Target, a thioesterase family protein from Aquidulcibacter sp.: MDILMRTAGPTPHEFAITALAEDIDFMGHVNNARYLNWIQAAVLDHWQVIAPAAEHAATRWIALRHDIRYLKPAYLGQKLTVAVQLLEVKGPRANYRSTVKRGAELISTIDSMWCALNASNLKPRRMSKALVKHLLSL

Starting binder, a nanobody (VHH): QVQLVESGGGLVQAGGSLRLSCVVSGSITDIDILGWYRQAPGKQRELVAAISSIGDTLYVDSVKGRFTISKDNAKKTVYLQMNSLKPEDTADYFCNLFDVSEDDPEVWGQGTQVTVSS

A model of the two together, with the target as the first chain:
């Protein structure tokens, strides 16, 4: 199978969220900053699922960039799905594309860049080609 | 070409505070990570704290709660606020630009001395 979309990365990882009272600002909808918390939780959950266990202790992550588009508001009690997809790994850097949906309705899109750090000395950790191939396989 | 210049070191009594500055000249990218390292006499250089372009931070355990890394993008300056200083914090302190890509070289400043007397 030589389809560009199939070589771009694994199937999106889904992470369920319910908008809680603490997520709502005084204007009556989810505070824009809360989307970043949800994305961080979903990306870290994805790492725990796809990375070999030895890599969990070896790696710390620091965020380099988030590009968030807020398409529709979300409200208290709504059930949302955060879907995160690892698109690319270059050396110590990982690029994710994420969405927040209410059913089929797209609420937000987020593109993020993260840097892997060696847990013992906190320098950028270049991942092996074998690990990268594993992380991006389906 | 990126250059880093540290300042703000000096002699301080235990329990005191200092603020280090690292002025960045040249071009940096929105993906760069800046960090503070220290090297005590006869010891290897160790990380103290790091900050990403978007302000995400990491600290070594020995300085958590006492040191704060921050930046001012308009001044192209990274700071290390050091509170509750201990004699063990005596070291040369270095600013560093992390190599986060295969083509970006690691860049170091010249350092600034911090001496904490008892």
């Amino acid at each position: 199978m030589d389809i560009l979309m199939r070589t771009a990365g694994p199937t999106p990882h889904e992470f369920a969220i319910t908008a809680l009272a603490e997520d709502i600002d005084f204007m009556g909808h989810v505070n824009n900053a809360r989307y970043l918390n949800w994305i961080q939780a979903a990306v870290l959950d994805h790492w725990q699922v796809i990375a070999p266990a030895a890599e969990h202790a070896a790696t710390r992550w620091i965020a380099l960039r988030h590009d968030i588009r807020y398409l529709k508001p979300a409200y208290l009690g709504q059930k949302l799905t955060v879907a995160v997809q690892l698109l690319e790994v270059k050396g110590p850097r990982a690029n994710y594309r994420s969405t927040v949906k209410r059913g089929a309705e797209l609420i937000s899109t987020i593109d993020s860049m993260w840097c892997a750090l060696n847990a013992s000395n906190l320098k950028p950790r270049r991942m092996s080609k074998a690990l990268v191939k594993h992380l991006l396989s389906l | 070409q990126v250059q880093l210049v540290e300042s703000g070191g000096g002699l301080v009594q235990a329990g005191g505070s200092l603020r280090l500055s690292c002025v960045v000249s040249g071009s940096i990218t929105d993906i760069d990570i800046l960090g503070w390292y220290r090297q005590a006499p006869g010891k290897q250089r160790e990380l103290v704290a790091a900050i990403s372009s978007i302000g995400d931070t990491l600290y070594v355990d020995s300085v958590k709660g006492r040191f704060t890394i921050s930046k001012d993008n308009a001044k192209k300056t990274v700071y290390l606020q050091m509170n509750s200083l201990k004699p063990e914090d005596t070291a040369d302190y270095f600013c560093n630009l992390f190599d986060v890509s295969e083509d970006d070289p690691e860049v170091w400043g010249q350092g600034t001395q911090v001496t904490v007397s008892s």

Numbering is sequential along each chain and follows no antibody scheme. The site combines target strands, which carry Ile62, Ala63, Leu64, Arg65, Arg93 and Cys115, with a loop carrying Leu122, Lys123, Pro124 and Arg126. In the starting binder, CDR1 and CDR2 lie against the strands, CDR3 spans strands and loop, and framework Leu47 meets target Leu122. Every structure described here is computed rather than measured, as is every gain, loss or lack of change.

## Trial 1: D99V and V100I

With D99V and V100I in CDR3, the binder ranks higher than the start and becomes the working design. Binder Ile100 keeps the valine's contacts with target Arg93 and Cys115, trades Pro124 for Pro92, and hydrogen bonds to Arg93 through its own backbone. Position 99 has no stable contact before or after. Elsewhere, binder Asp104 gains target Pro124 and a salt bridge to Arg126, while binder Ile33 leaves target Leu64 and Cys115. CDR3 may be better seated, but neither substitution can be credited alone.

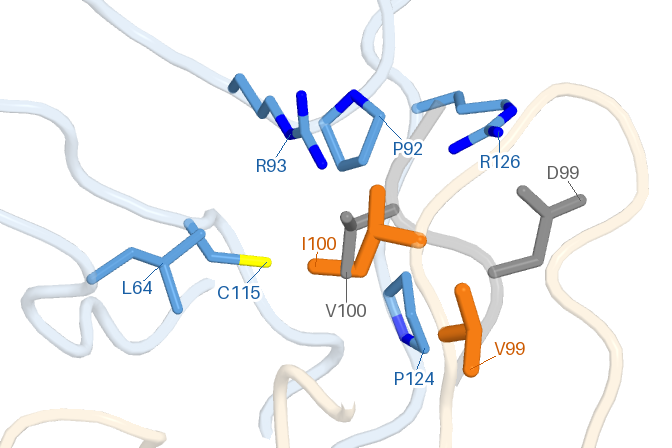
V100I and D99V near target Pro92, Arg93, Cys115 and Pro124, with old side chains gray, new ones orange and target residues blue. Here and below, any dashes link polar atoms that lie close in one sampled model; some don't hold up in repeat predictions, and the text doesn't count them.

## Trial 2: D32N

The CDR1 substitution D32N is expected to reduce affinity and is not kept. Binder Asp32 forms a salt bridge with target Arg93, whereas asparagine only grazes Leu64. The two side chains are similar in size, so the lost charge is the likely cause, although other CDR1 and CDR3 contacts also shift.

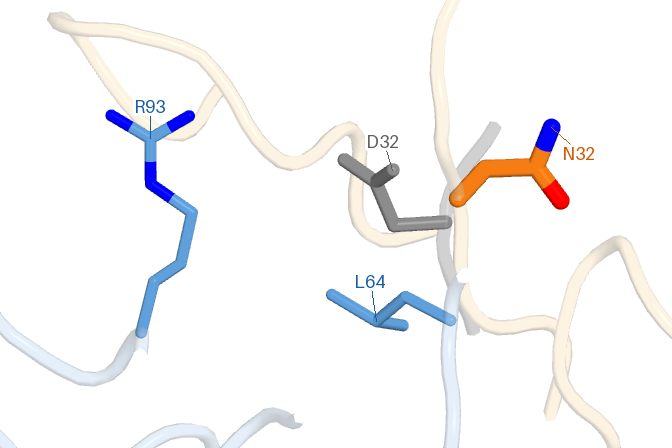
D32N beside target Leu64 and Arg93.

## Trial 3: S52M and L58N

Combining S52M and L58N in CDR2 ranks far lower, leaving the working design unchanged. Beforehand, binder Ser52 rests on target Ile62 and hydrogen bonds to the Ala63 backbone, while binder Leu58 lies against target Ile62 and Leu122. The variant cannot be placed reliably on the target. Methionine lacks serine's hydroxyl and asparagine removes nonpolar surface, so either could be responsible.

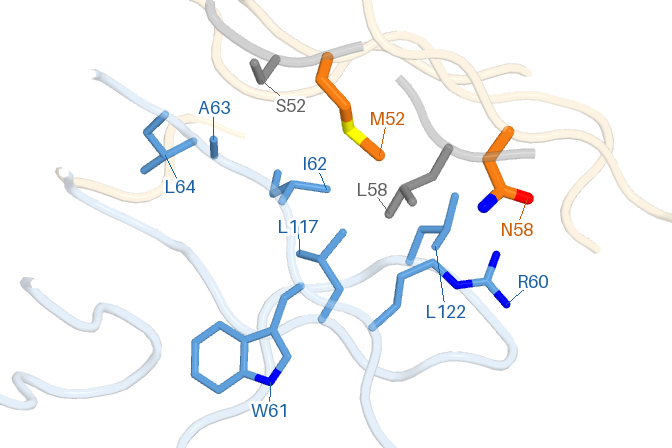
L58N and S52M with target Ile62, Ala63 and Leu122.

## Trial 4: I31L, T57A and F98R

Together, I31L in CDR1, T57A in CDR2 and F98R in CDR3 are expected to enhance affinity, and all are carried forward. Binder Leu31 brushes target Leu64, Arg93 and Met113, where isoleucine had no stable contact, and position 57 remains unengaged. Binder Arg98 lies against target Lys123 and Pro124, as phenylalanine did. Binder Ile33 and Ile100 regain target Leu64 and Pro124, respectively, while binder Glu106 loses its salt bridge to target Lys123. These changes single out no one substitution.

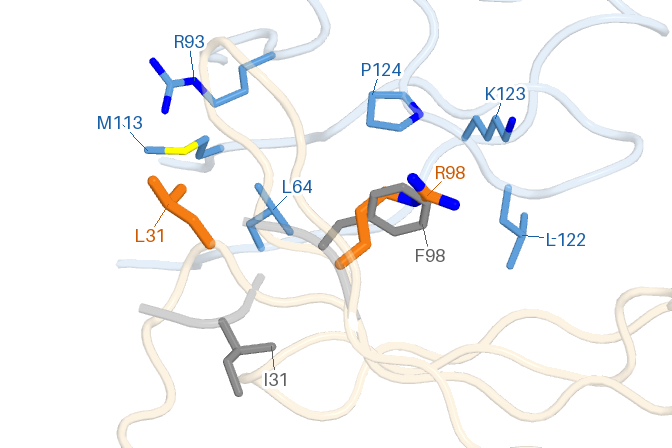
F98R and I31L with target Leu64, Met113, Lys123 and Pro124.

## Trial 5: D30E

D30E in CDR1 ranks higher and joins the working design. At this stage binder Asp30 only skims target Leu64 and Arg65, whereas glutamate forms a salt bridge with Arg65 and leans on Met113. The extra methylene probably brings the same negative charge within easier reach of the arginine.

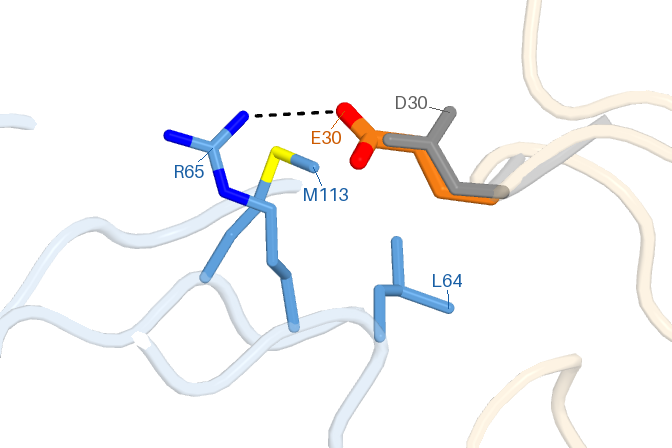
D30E near target Leu64, Arg65 and Met113.

## Trial 6: R98P

R98P in CDR3 is expected to reduce affinity sharply and is discarded. Binder Arg98 rests on target Pro124, but proline makes no lasting contact. Binder Glu30 also loses target Arg65 and Met113, and the backbone of binder Ser101 loses a hydrogen bond to target Arg126. Proline's constrained backbone may distort the base of CDR3, compounding the lost packing.

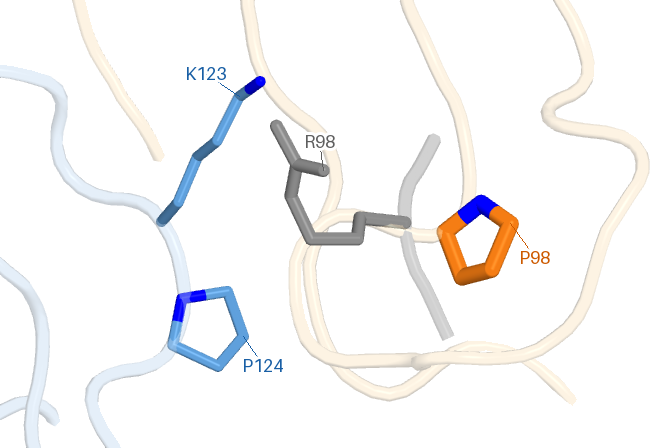
R98P beside target Lys123 and Pro124.

## Trial 7: R98G

R98G ranks far lower than the working design, so arginine stays. With no side chain, binder Gly98 gives up the contact with target Pro124, as does binder Asp104. Salt bridges appear from binder Glu102 to target Arg126 and from binder Glu106 to target Lys123, but evidently do not compensate. Taken with the proline result, this suggests that position 98 needs to reach target Pro124.

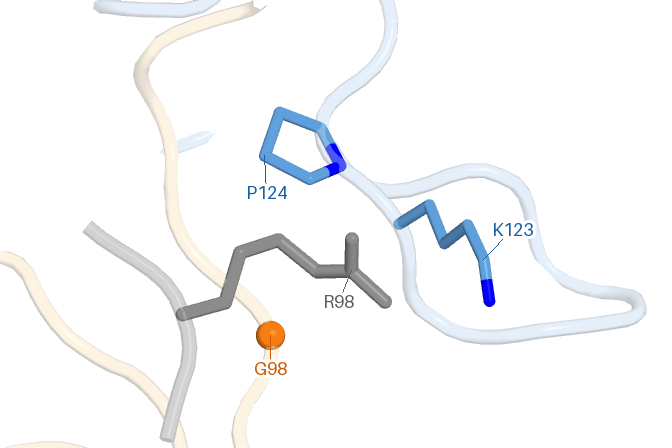
R98G beside target Lys123 and Pro124.

## Trial 8: R98I

R98I is expected to enhance affinity and is adopted. Like arginine, binder Ile98 sits against target Pro124, and a branched, uncharged side chain plausibly suits that nonpolar ring better. Binder Asp104 gains a salt bridge to target Lys123, perhaps helped by removal of the nearby positive charge. Other packing is redistributed: binder Ile33 gains target Ile62, binder Val60 replaces Leu58 against target Leu122, and binder Glu30 and Ile100 lose target Met113 and Cys115, respectively.

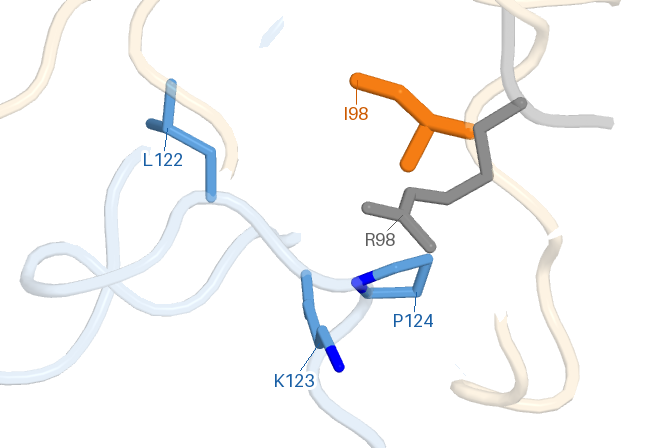
R98I with target Leu122, Lys123 and Pro124.

## Trial 9: E102Q

E102Q in CDR3 leaves the ranking essentially unchanged and is not retained. Binder Glu102 only skirts target Lys123, Pro124 and Arg126, while glutamine lies against Pro124 and hydrogen bonds to its backbone. The new contacts bring no net benefit, possibly because attraction to this basic loop is lost in exchange.

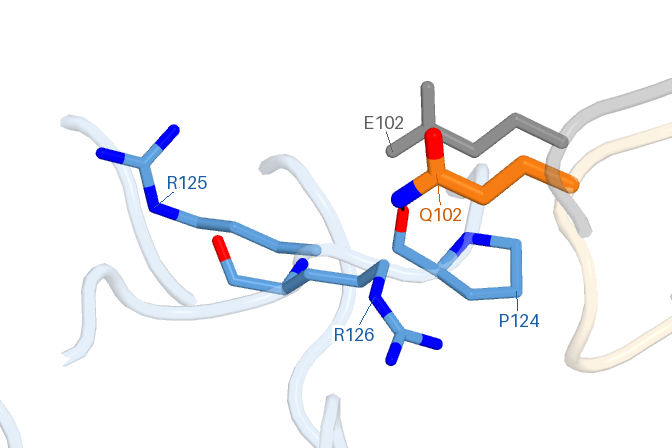
E102Q near target Pro124, Arg125 and Arg126.

## Trial 10: D56N

Predicted affinity is about the same with D56N in CDR2, and the working design keeps aspartate. Both side chains fit against target Ile62 and Ala63 and hydrogen bond to the Ala63 backbone. Shape and hydrogen bonding therefore seem to matter more here than charge.

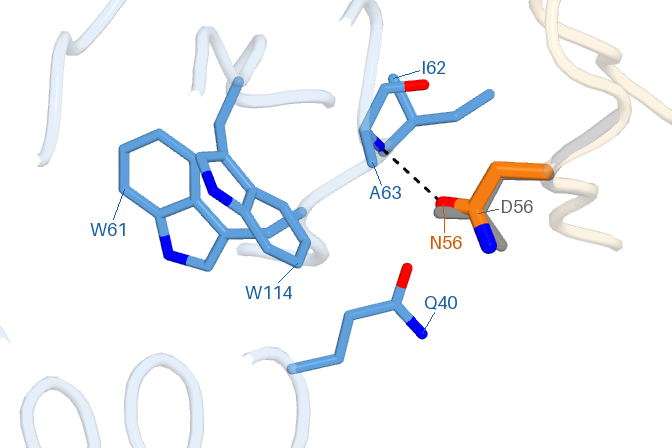
D56N with target Trp61, Ile62 and Ala63.

## Trial 11: A57Y

The CDR2 variant A57Y ranks about level with the working design and is set aside. Alanine and tyrosine both make only marginal contact with target Ile62, suggesting that the added ring finds little to engage.

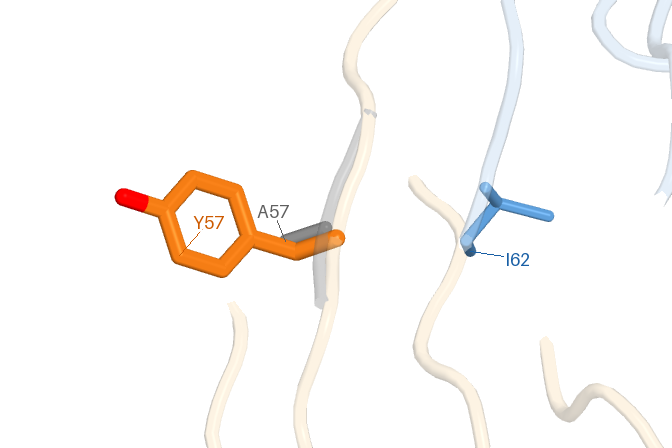
A57Y beside target Ile62.

## Trial 12: I54V

I54V in CDR2 has little effect on expected affinity, so isoleucine remains. Binder Ile54 covers target Ala63, Leu64 and Arg65, and the shorter valine keeps only the first two. A new hydrogen bond from binder Ser53 to the backbone of target Leu64 may offset the loss.

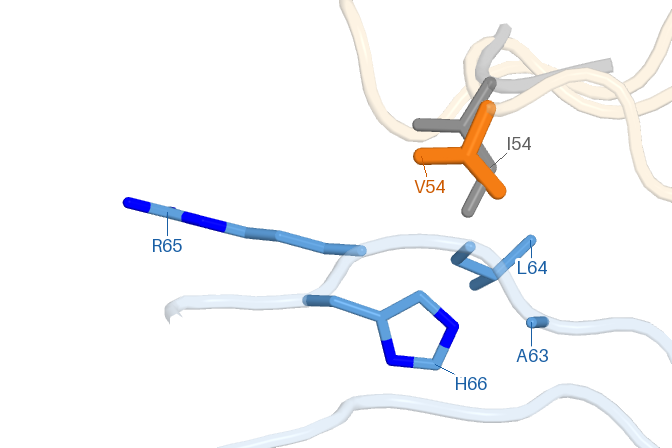
I54V with target Ala63, Leu64, Arg65 and His66.

## Trial 13: S52G, S53G and S101Y

A variant with S52G and S53G in CDR2 and S101Y in CDR3 ranks far lower and is dropped. Binder Gly52 loses the serine's close fit against target Ile62 and Leu64 and its hydrogen bond to Ala63. Position 53 stays peripheral, and binder Ile54 leaves target Arg65. Binder Tyr101 rests on target Pro92 and Arg126, where serine only grazed the latter. Losing binder Ser52 and loosening CDR2 with adjacent glycines could explain the decline, though tyrosine may also contribute.

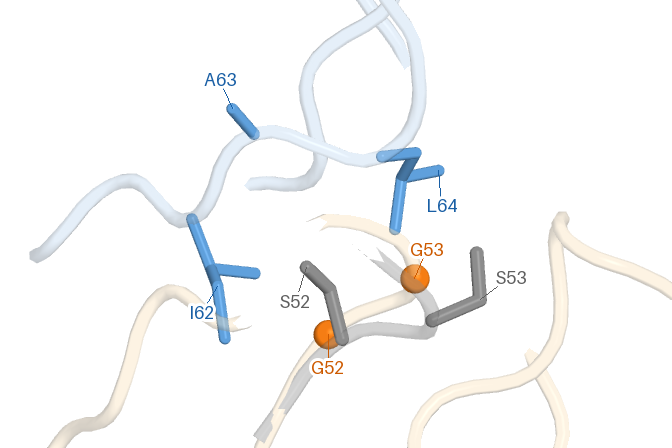
S52G and S53G near target Ile62, Ala63 and Leu64.

## Trial 14: L31N, S53R and V99I

The ranking hardly moves with L31N, S53R and V99I, one in each CDR, and none is kept. Binder Leu31 sits against target Met113, which asparagine merely brushes. Binder Arg53 loses the serine's faint contact with target Leu64, and position 99 stays at the edge of target Pro124. These positions appear tolerant, unless opposing effects cancel.

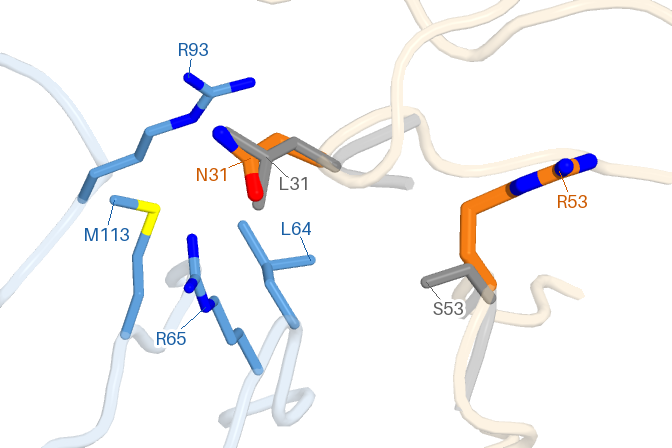
L31N and S53R with target Leu64, Arg93 and Met113.

## Trial 15: D56R

D56R in CDR2 is expected to reduce affinity and is not adopted. Binder Arg56 hydrogen bonds to Gln40 on a target helix, but abandons the aspartate's contacts with target Ile62 and Ala63, including the backbone hydrogen bond. Since asparagine is tolerated, the likely problem is arginine's length or positive charge, rather than loss of the acid.

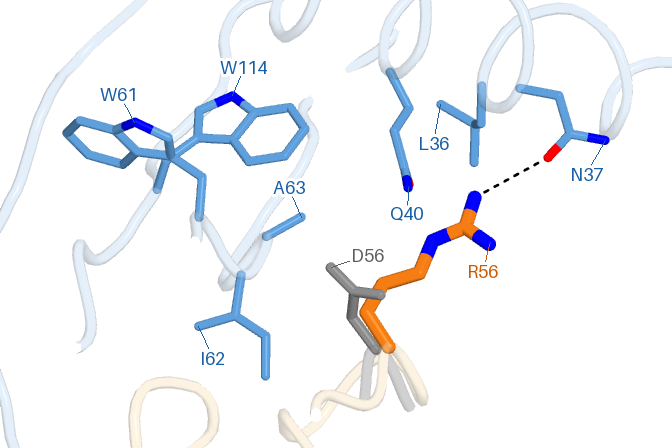
D56R with target Gln40, Ile62 and Ala63.

## Final design and target preferences

The best design is that of trial 8, carrying D30E, I31L, T57A, F98I, D99V and V100I. It ranks far higher than the start, and its interface is predicted with confidence.

Final sequence: QVQLVESGGGLVQAGGSLRLSCVVSGSITELDILGWYRQAPGKQRELVAAISSIGDALYVDSVKGRFTISKDNAKKTVYLQMNSLKPEDTADYFCNLIVISEDDPEVWGQGTQVTVSS

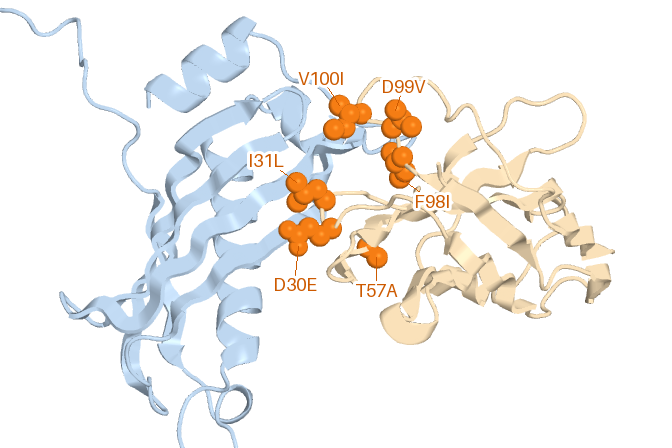
The final complex, with the target pale blue, the binder pale orange and side chains that differ from the start as orange spheres.

The predictions favor a binder that covers the target strand from Ile62 to Arg65 while holding the Pro124 loop. On the strand, small polar side chains at binder positions 52 (serine) and 56 (aspartate or asparagine) hydrogen bond to the backbone of target Ala63. Around them lie the binder's nonpolar Ile33, Leu58 and isoleucine or valine at 54. At the loop, isoleucine is the best tested residue at binder position 98, and framework Leu47 and Val60 cover target Leu122. Binder Ile100 adds contact with target Pro92.

Acidic residues appear most useful where they reach a basic partner, as binder Glu30, Asp32 and Asp104 can with target Arg65, Arg93 and Lys123, respectively. The predictions disfavor proline or glycine at binder position 98, arginine at 56 and asparagine at 32. Replacing binder Ser52 also looks risky, although it is tested only alongside other substitutions.